# Mutating a minibinder against NfuA

The target is the Fe-S cluster biogenesis protein NfuA from Actinomycetes, or possibly one domain of it.

Target sequence: MTEDDIELGAEVQRTLDSRIRPLLNVDAGDIEITSVRDGLVELELLGSCRRCLLKLGCQAEMVLPTLRSRFAARGATFSIRGVPDHVGGSPDGAS

Starting binder: SFHRRRYEGMSSSAKRVIDESIRRAKGEKSPKKILKIIMNILKNYKGSDPREVLANAYLMIMAQ

Computed backbone of the complex, before any changes:
């Protein structure tokens, strides 16, 4: 893990805490960072977000684009455990 | 943006909820207060997609 990865993890955590977790907490869901390595940020959904996996597509579809857009200049990539990488539809693909 | 494009594909009633949410939450920076505003508007929403509407409205407001 590099110093860049450590700083990236801290910035992503701040974004989760300030923007993302409040939304998920509405329904007792949550999200955590499980790994940051070489610009790859791995995440895991917690709580009722797991039970809402049938609807997780819409929350994961909203969360991943937010993270990807905010951290694009950092070269960061994001995945959520148990969620295919194509979920969240690329803004590039939608645009 | 991604959330704007999803908004454009939503029903008129969903769009009205999001538009009103943006208007009422203008200038508000607190995530909890913003979510409360949106949820109050959603009380009367009859569509099948209230979680998507909530998330889309919230994330559009937070991007301002």
């Amino acid at each position: 893990m590099t110093e860049d990865d450590i700083e990236l993890g801290a910035e992503v955590q701040r974004t989760l805490d300030s923007r993302i977790r409040p939304l998920l907490n509405v329904d007792a869901g949550d999200i955590e960072i499980t790994s940051v390595r070489d610009g790859l940020v791995e995440l895991e959904l917690l709580g009722s977000c797991r039970r809402c996996l049938l609807k997780l597509g819409c929350q994961a579809e909203m969360v991943l684009p937010t993270l990807r857009s905010r951290f694009a200049a950092r070269g960061a990539t994001f995945s959520i455990r148990g969620v295919p990488d194509h979920v969240g539809g690329s803004p590039d693909g939608a645009s | 943006s991604f959330h704007r494009r999803r908004y454009e594909g939503m029903s008129s009633s969903a769009k009205r909820v999001i538009d009103e949410s943006i208007r009422r939450a203008k200038g508000e920076k607190s995530p909890k207060k913003i979510l409360k505003i949106i949820m109050n508007i959603l009380k009367n929403y009859k569509g099948s997609d209230p979680r998507e509407v909530l998330a889309n409205a919230y994330l559009m407001i937070m991007a301002q």

Every structure and outcome here is a computer prediction, and none is a measurement.

## Candidate 1: L59S

Q: Binder L59, in helix 4, rests against the target's L23 and M62. What happens when it becomes a small, polar serine?

A: The candidate comes out behind in the prediction. S59 only grazes target M62 and T66, and binder H3, R6 and A55 each lose contact too. Serine probably leaves this greasy patch underfilled, so the starting design stays the running best.

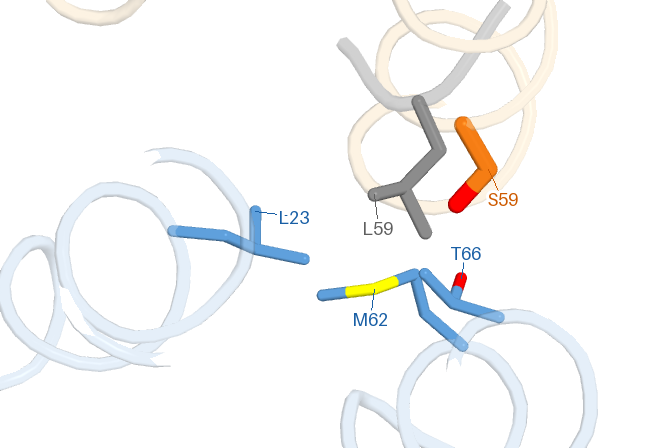
L59S beside target L23, M62 and T66, with the old side chain in gray, the new one in orange and the target's residues in blue. Here and below, any dashes link polar atoms that lie close in one sampled model; a bond that most other predictions lack is treated as absent in the text.

## Candidate 2: R51H

Q: Binder R51, in helix 4, forms a salt bridge with target D27 but also sits near the like charge of target K55. How does histidine do?

A: Predicted binding is about the same, and the mutation is not kept. H51 hydrogen bonds to D27 and leans on K55. Losing the salt bridge may be offset by the new bond and reduced repulsion.

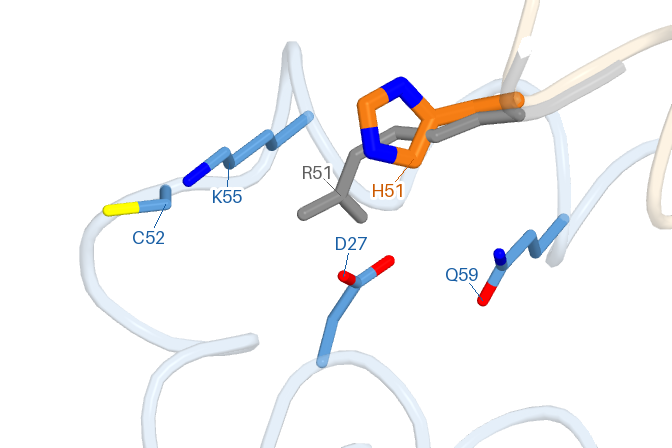
R51H with target D27, C52, K55 and Q59.

## Candidate 3: L59R

Q: What if binder L59, the partner of target L23 and M62, becomes a long, charged arginine?

A: L59R is predicted to impair binding severely, and the model cannot place the binder with confidence. Burying a charge among hydrophobic side chains is the likely cost. Leucine stays.

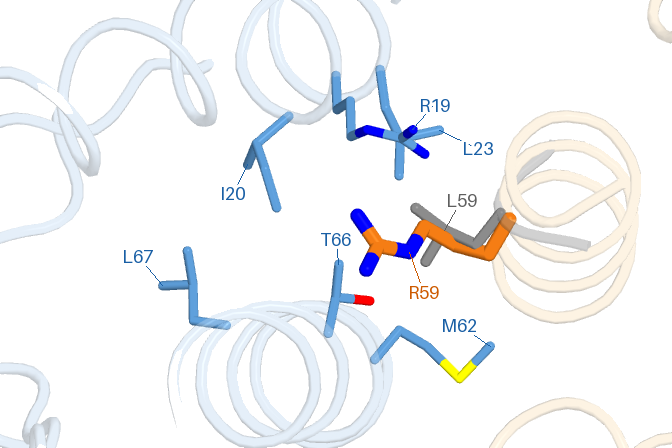
L59R laid onto the earlier design's pose, with target R19, I20, L23, M62, T66 and L67.

## Candidate 4: F2I, L35Y, E52T, L54Q

Q: Binder F2, in helix 1, lies against target E61, P65, G88 and G89, while L35, in helix 3, covers target P22, L23 and V26. In helix 4, E52 touches target C58 and L54 touches target L23. What comes of replacing them all?

A: The result is a far poorer predicted binder, with no reliable docked structure, and it is dropped. Adding polar groups at 35 and 54 may disturb the packing around target L23, but no single mutation can be blamed.

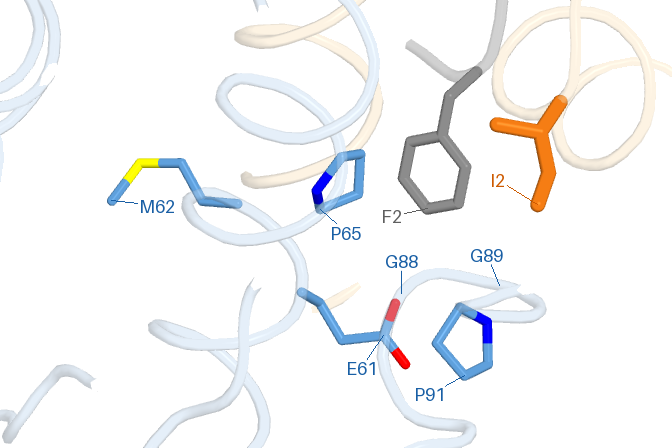
F2I with target E61, M62, P65, G88, G89 and P91.

## Candidate 5: F2N, R6W, R51Y, N56H

Q: Binder F2 lies by target P65 and its neighbours, R6 and R51 form salt bridges to target E61 and D27, and N56 brushes target M62. How does the design fare with these swapped together?

A: By the model, it is much less likely to bind, and its position on the target is uncertain. Both salt bridges and an aromatic contact are given up at once, and any of these losses could matter. The running best is unchanged.

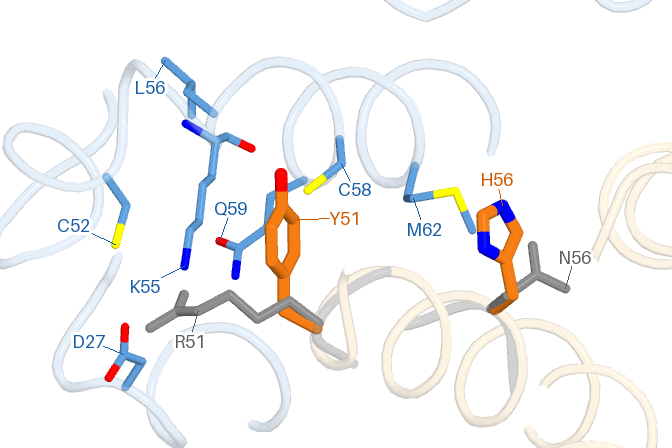
R51Y and N56H laid onto the earlier design's pose, with target D27, C52, K55, L56, C58, Q59 and M62.

## Candidate 6: L59F

Q: Binder L59 still sits against target L23 and M62. What does an aromatic phenylalanine do there?

A: L59F is predicted to improve binding and becomes the running best. F59 keeps leucine's partners and also reaches target I20, V63 and T66. The larger nonpolar side chain appears to fill a hydrophobic hollow that leucine only partly occupies.

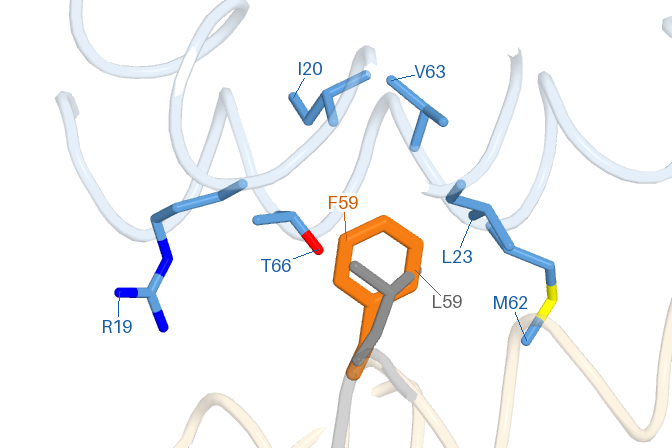
L59F with target R19, I20, L23, M62, V63 and T66.

## Candidate 7: R5H, E52D, Y58R, F59P

Q: Binder R5 has no lasting target contact, and E52 now sits near the like charge of target E61. Y58 hydrogen bonds to the backbone of target R19 and lies against R19 and L23, while F59 fills the hollow. What does this set of mutations do?

A: It comes out far behind in the prediction, without a trustworthy binding mode, and is discarded. Plausible causes include the loss of both aromatic rings and a helix-breaking proline in helix 4, though their effects cannot be separated.

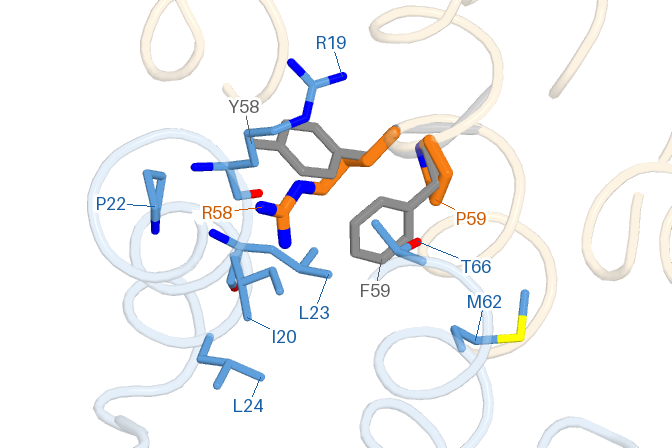
Y58R and F59P laid onto the earlier design's pose, with target R19, I20, P22, L23, L24, M62 and T66.

## Candidate 8: L35K

Q: Binder L35 is helix 3's contact with target P22, L23 and V26. How does lysine fare in its place?

A: The mutation is predicted to be very damaging, and the model settles on no convincing complex. These target side chains are all nonpolar, so they probably offer nothing to compensate lysine's charge. L35 is retained.

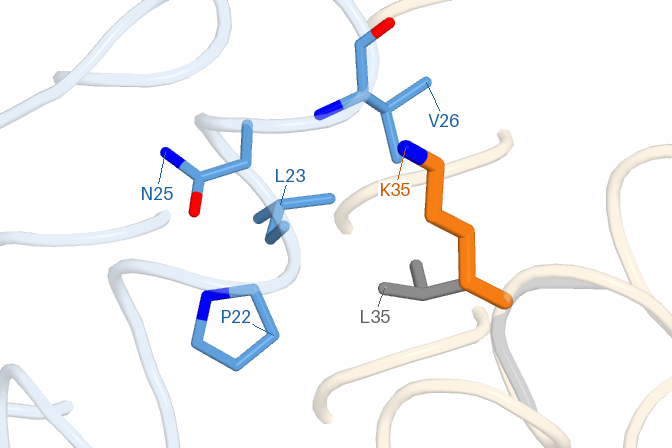
L35K laid onto the earlier design's pose, with target P22, L23, N25 and V26.

## Candidate 9: H3L, R5K, L35Y, E52N

Q: Binder H3, in helix 1, hydrogen bonds to the backbone of target M62, and R5 makes no regular contact. L35 covers target P22, L23 and V26, and E52 is near target E61. What follows from changing them together?

A: This candidate is a much poorer predicted binder, cannot be docked confidently and is set aside. It shares L35Y with candidate 4, which hints that tyrosine fits that patch badly, but the mutation is not tested alone.

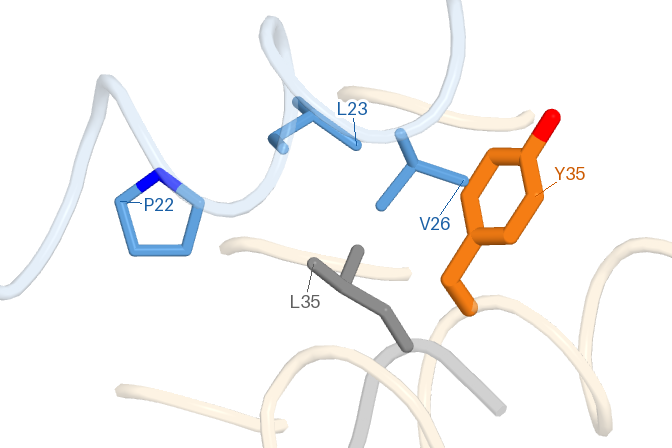
L35Y with target P22, L23 and V26.

## Candidate 10: E52S

Q: Binder E52 holds a negative charge close to target E61. What does a neutral serine change?

A: E52S is predicted to be tolerated, with no real gain, so the running best stands. S52 makes only a glancing contact with target M62. The repulsion it removes is apparently a minor factor here.

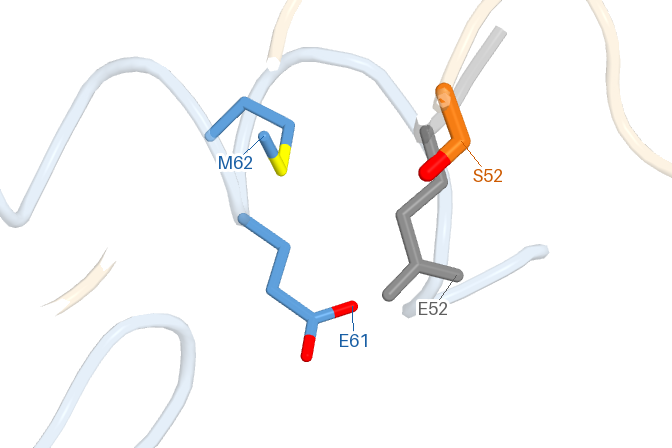
E52S with target E61 and M62.

## Candidate 11: H3T, M10K, P50S, E52S

Q: Binder H3 bonds to the backbone of target M62, and E52 remains near target E61. Neither M10, in a loop, nor P50, in helix 4, keeps in touch with the target. How does this combination do?

A: It comes out ahead in the prediction, and all four mutations pass into the running best. T3 rests against target M62 without the backbone bond, while K10, S50 and S52 make no persistent contact. The contacts do not explain the gain. E52S alone made little difference, and the credit cannot be assigned to any one mutation.

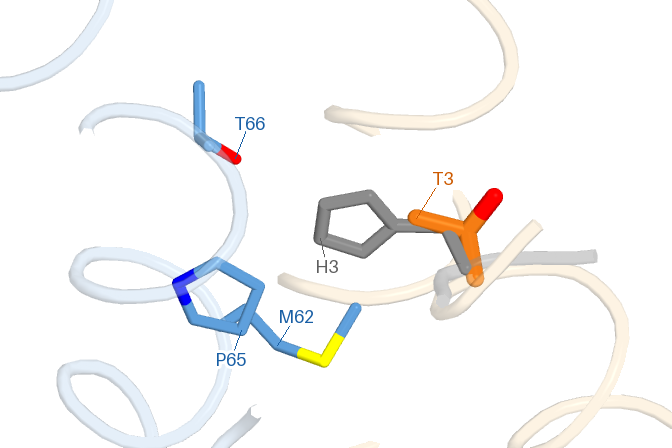
H3T with target M62, P65 and T66.

## Candidate 12: A55K

Q: Binder A55, in helix 4, puts its methyl group against target M62. What happens with lysine?

A: The model finds binding far less likely and gives no dependable placement. Alanine seems to sit where the two proteins approach closely, leaving little room for a long, charged side chain. A55 stays.

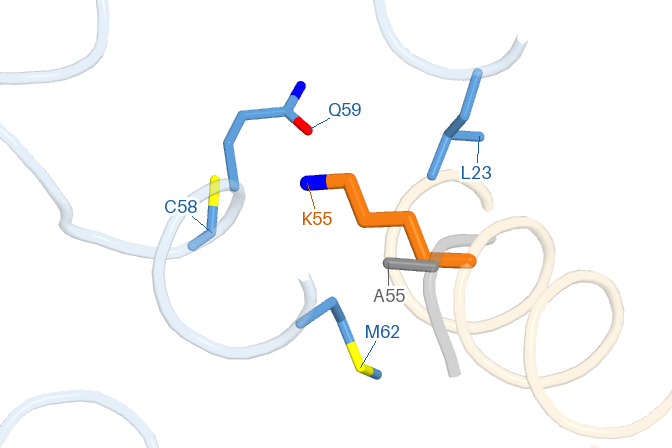
A55K with target L23, C58, Q59 and M62.

## Candidate 13: K26E

Q: Binder K26 lies in a loop and has no consistent contact with the target. What does reversing its charge do?

A: K26E is predicted to be advantageous and joins the running best. E26 also stays clear of the target, although binder L54 gains a contact with target Q59. The effect is presumably indirect, perhaps through the loop's shape or the binder's charge balance, and the contacts do not settle it.

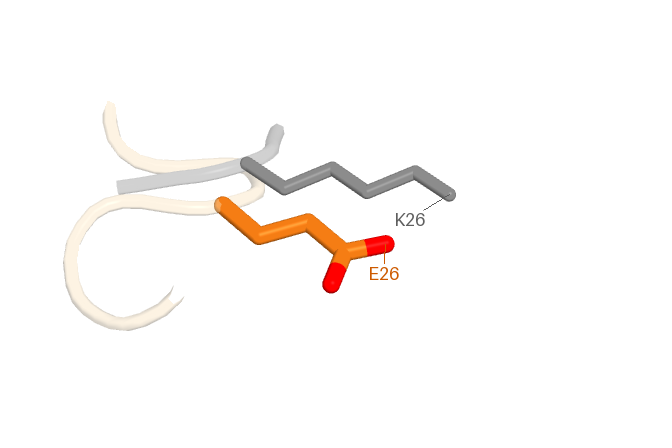
K26E, with no target residue close enough to be drawn.

## Candidate 14: R51H

Q: In the current running best, binder R51 pairs with target D27 and also lies along target Q59. How does histidine do in this setting?

A: This time it is predicted to impair binding greatly, so arginine is kept. H51 again hydrogen bonds to D27, but the Q59 contact goes. Binder S52 also loses a hydrogen bond to target E61, and binder L54 parts from Q59.

In candidate 2, arginine's salt bridge came with repulsion from target K55. Here it seems to support a wider set of contacts, which may explain why the same mutation now costs so much.

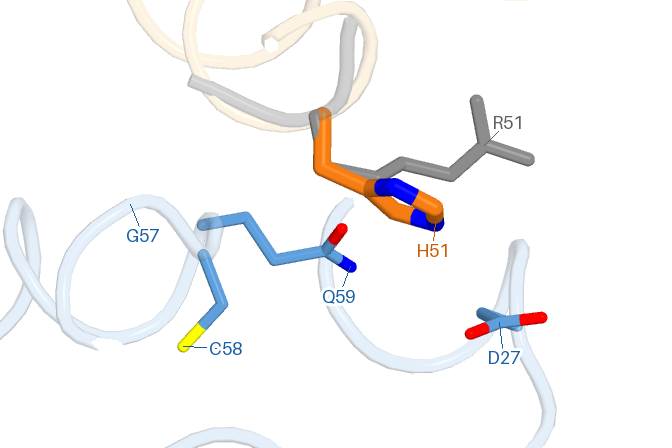
R51H with target D27, G57, C58 and Q59.

## Candidate 15: Y58L

Q: Binder Y58 lies against target R19 and L23 and hydrogen bonds to the R19 backbone. What is the effect of leucine?

A: Y58L falls far behind in the prediction, leaving the binder's placement in doubt, and is not adopted. Leucine is hydrophobic but has neither a broad ring nor a hydroxyl group. Either or both may be what this site needs.

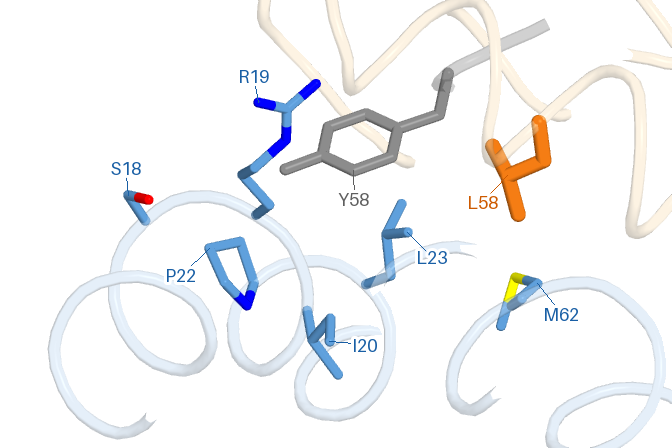
Y58L with target S18, R19, I20, P22, L23 and M62.

## Candidate 16: R6K, A55Y, M62P, A63W

Q: Binder R6 pairs with target E61 and touches target M62, and A55 meets target Q59 and M62. Near the end of helix 4, the binder's own M62 rests on target R19, which A63 just skims. What do these mutations do together?

A: They give a far poorer predicted binder, and none is kept. Yet K6 preserves the salt bridge, Y55 gains hydrogen bonds to target D27 and Q59, and W63 spreads over target T15, R19, T66 and R70.

Meanwhile, binder P62 only grazes R19, and binder T3, R51 and S52 lose contacts with target M62, Q59 and G57, respectively. Bulk at 55 or proline in the helix may strain the fit, but the cause is unresolved. New contacts do not guarantee better predicted binding.

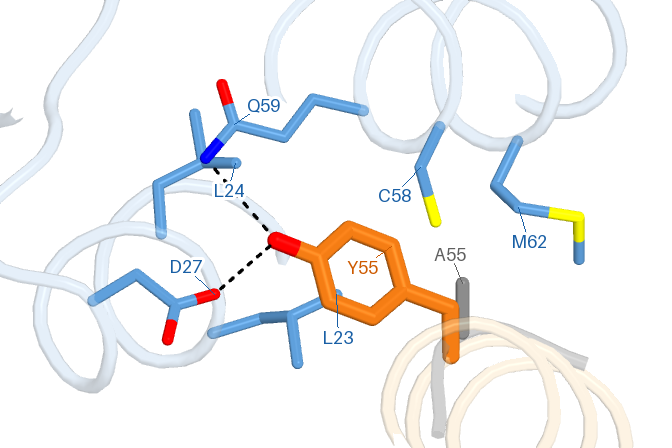
A55Y with target L23, L24, D27, C58, Q59 and M62.

## Candidate 17: F59V

Q: Binder F59 now nestles against target L23, M62 and T66. How does a smaller hydrophobic residue, valine, compare?

A: F59V is predicted to be highly damaging, and phenylalanine stays. V59 reaches only target M62. Binder F2 gains a contact with target E61, but T3 loses target M62, and R51 and L54 lose target Q59. Together with the other variants at 59, this suggests that the hollow needs size as well as nonpolar character.

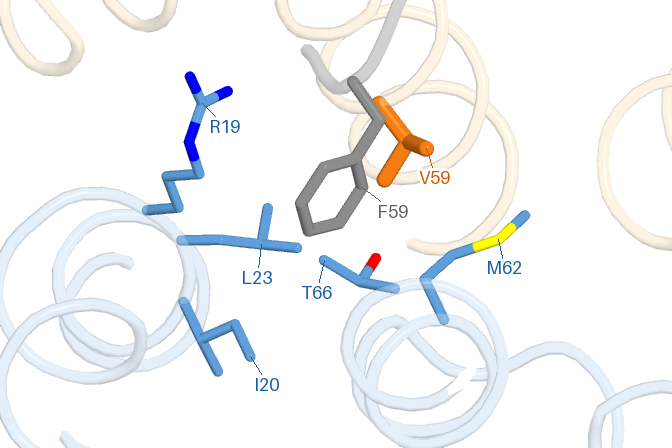
F59V with target R19, I20, L23, M62 and T66.

## What the predictions favor against NfuA

The best design overall is candidate 13, which carries H3T, M10K, K26E, P50S, E52S and L59F. It is a far better predicted binder than the start, and its interface is modelled with confidence.

Final binder: SFTRRRYEGKSSSAKRVIDESIRRAEGEKSPKKILKIIMNILKNYKGSDSRSVLANAYFMIMAQ

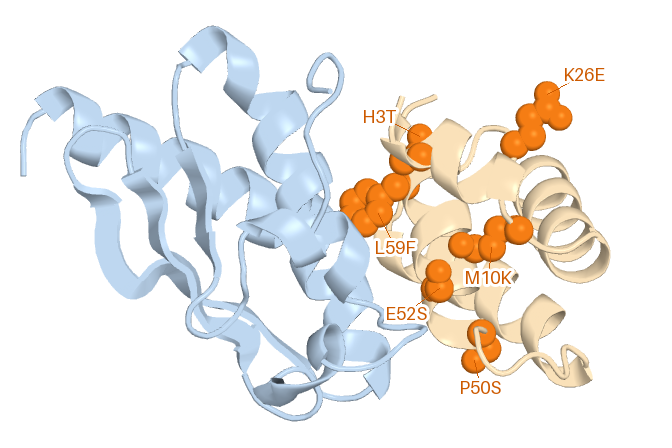
The final complex, with the target in pale blue, the binder in pale orange and the side chains that differ from the start as orange spheres.

The predictions favor a hydrophobic core over target L23 and M62, supplied mostly by binder helix 4. Binder position 59 does best with large, nonpolar phenylalanine, and 58 with a tyrosine that also bonds to the target's R19 backbone. Small alanine suits 55, and leucine at 35 covers target P22, L23 and V26.

Around this core, the favored design pairs binder R51 with target D27, and binder R6 and S52 with target E61. Binder F2 and T3 lean on target M62, and L54 on target L23 and Q59. Among these, only positions 51 and 52 are tested alone, and the value of R51 depends on the surrounding design.

The model disfavors positive charge at binder 35, 55 or 59, small side chains at 59, and leucine at 58. Proline at 59 or 62 and tyrosine at 35 or 55 are suspect, though they appear only in combinations. Positions away from the interface also deserve attention, since K26E improves predicted binding without a direct contact.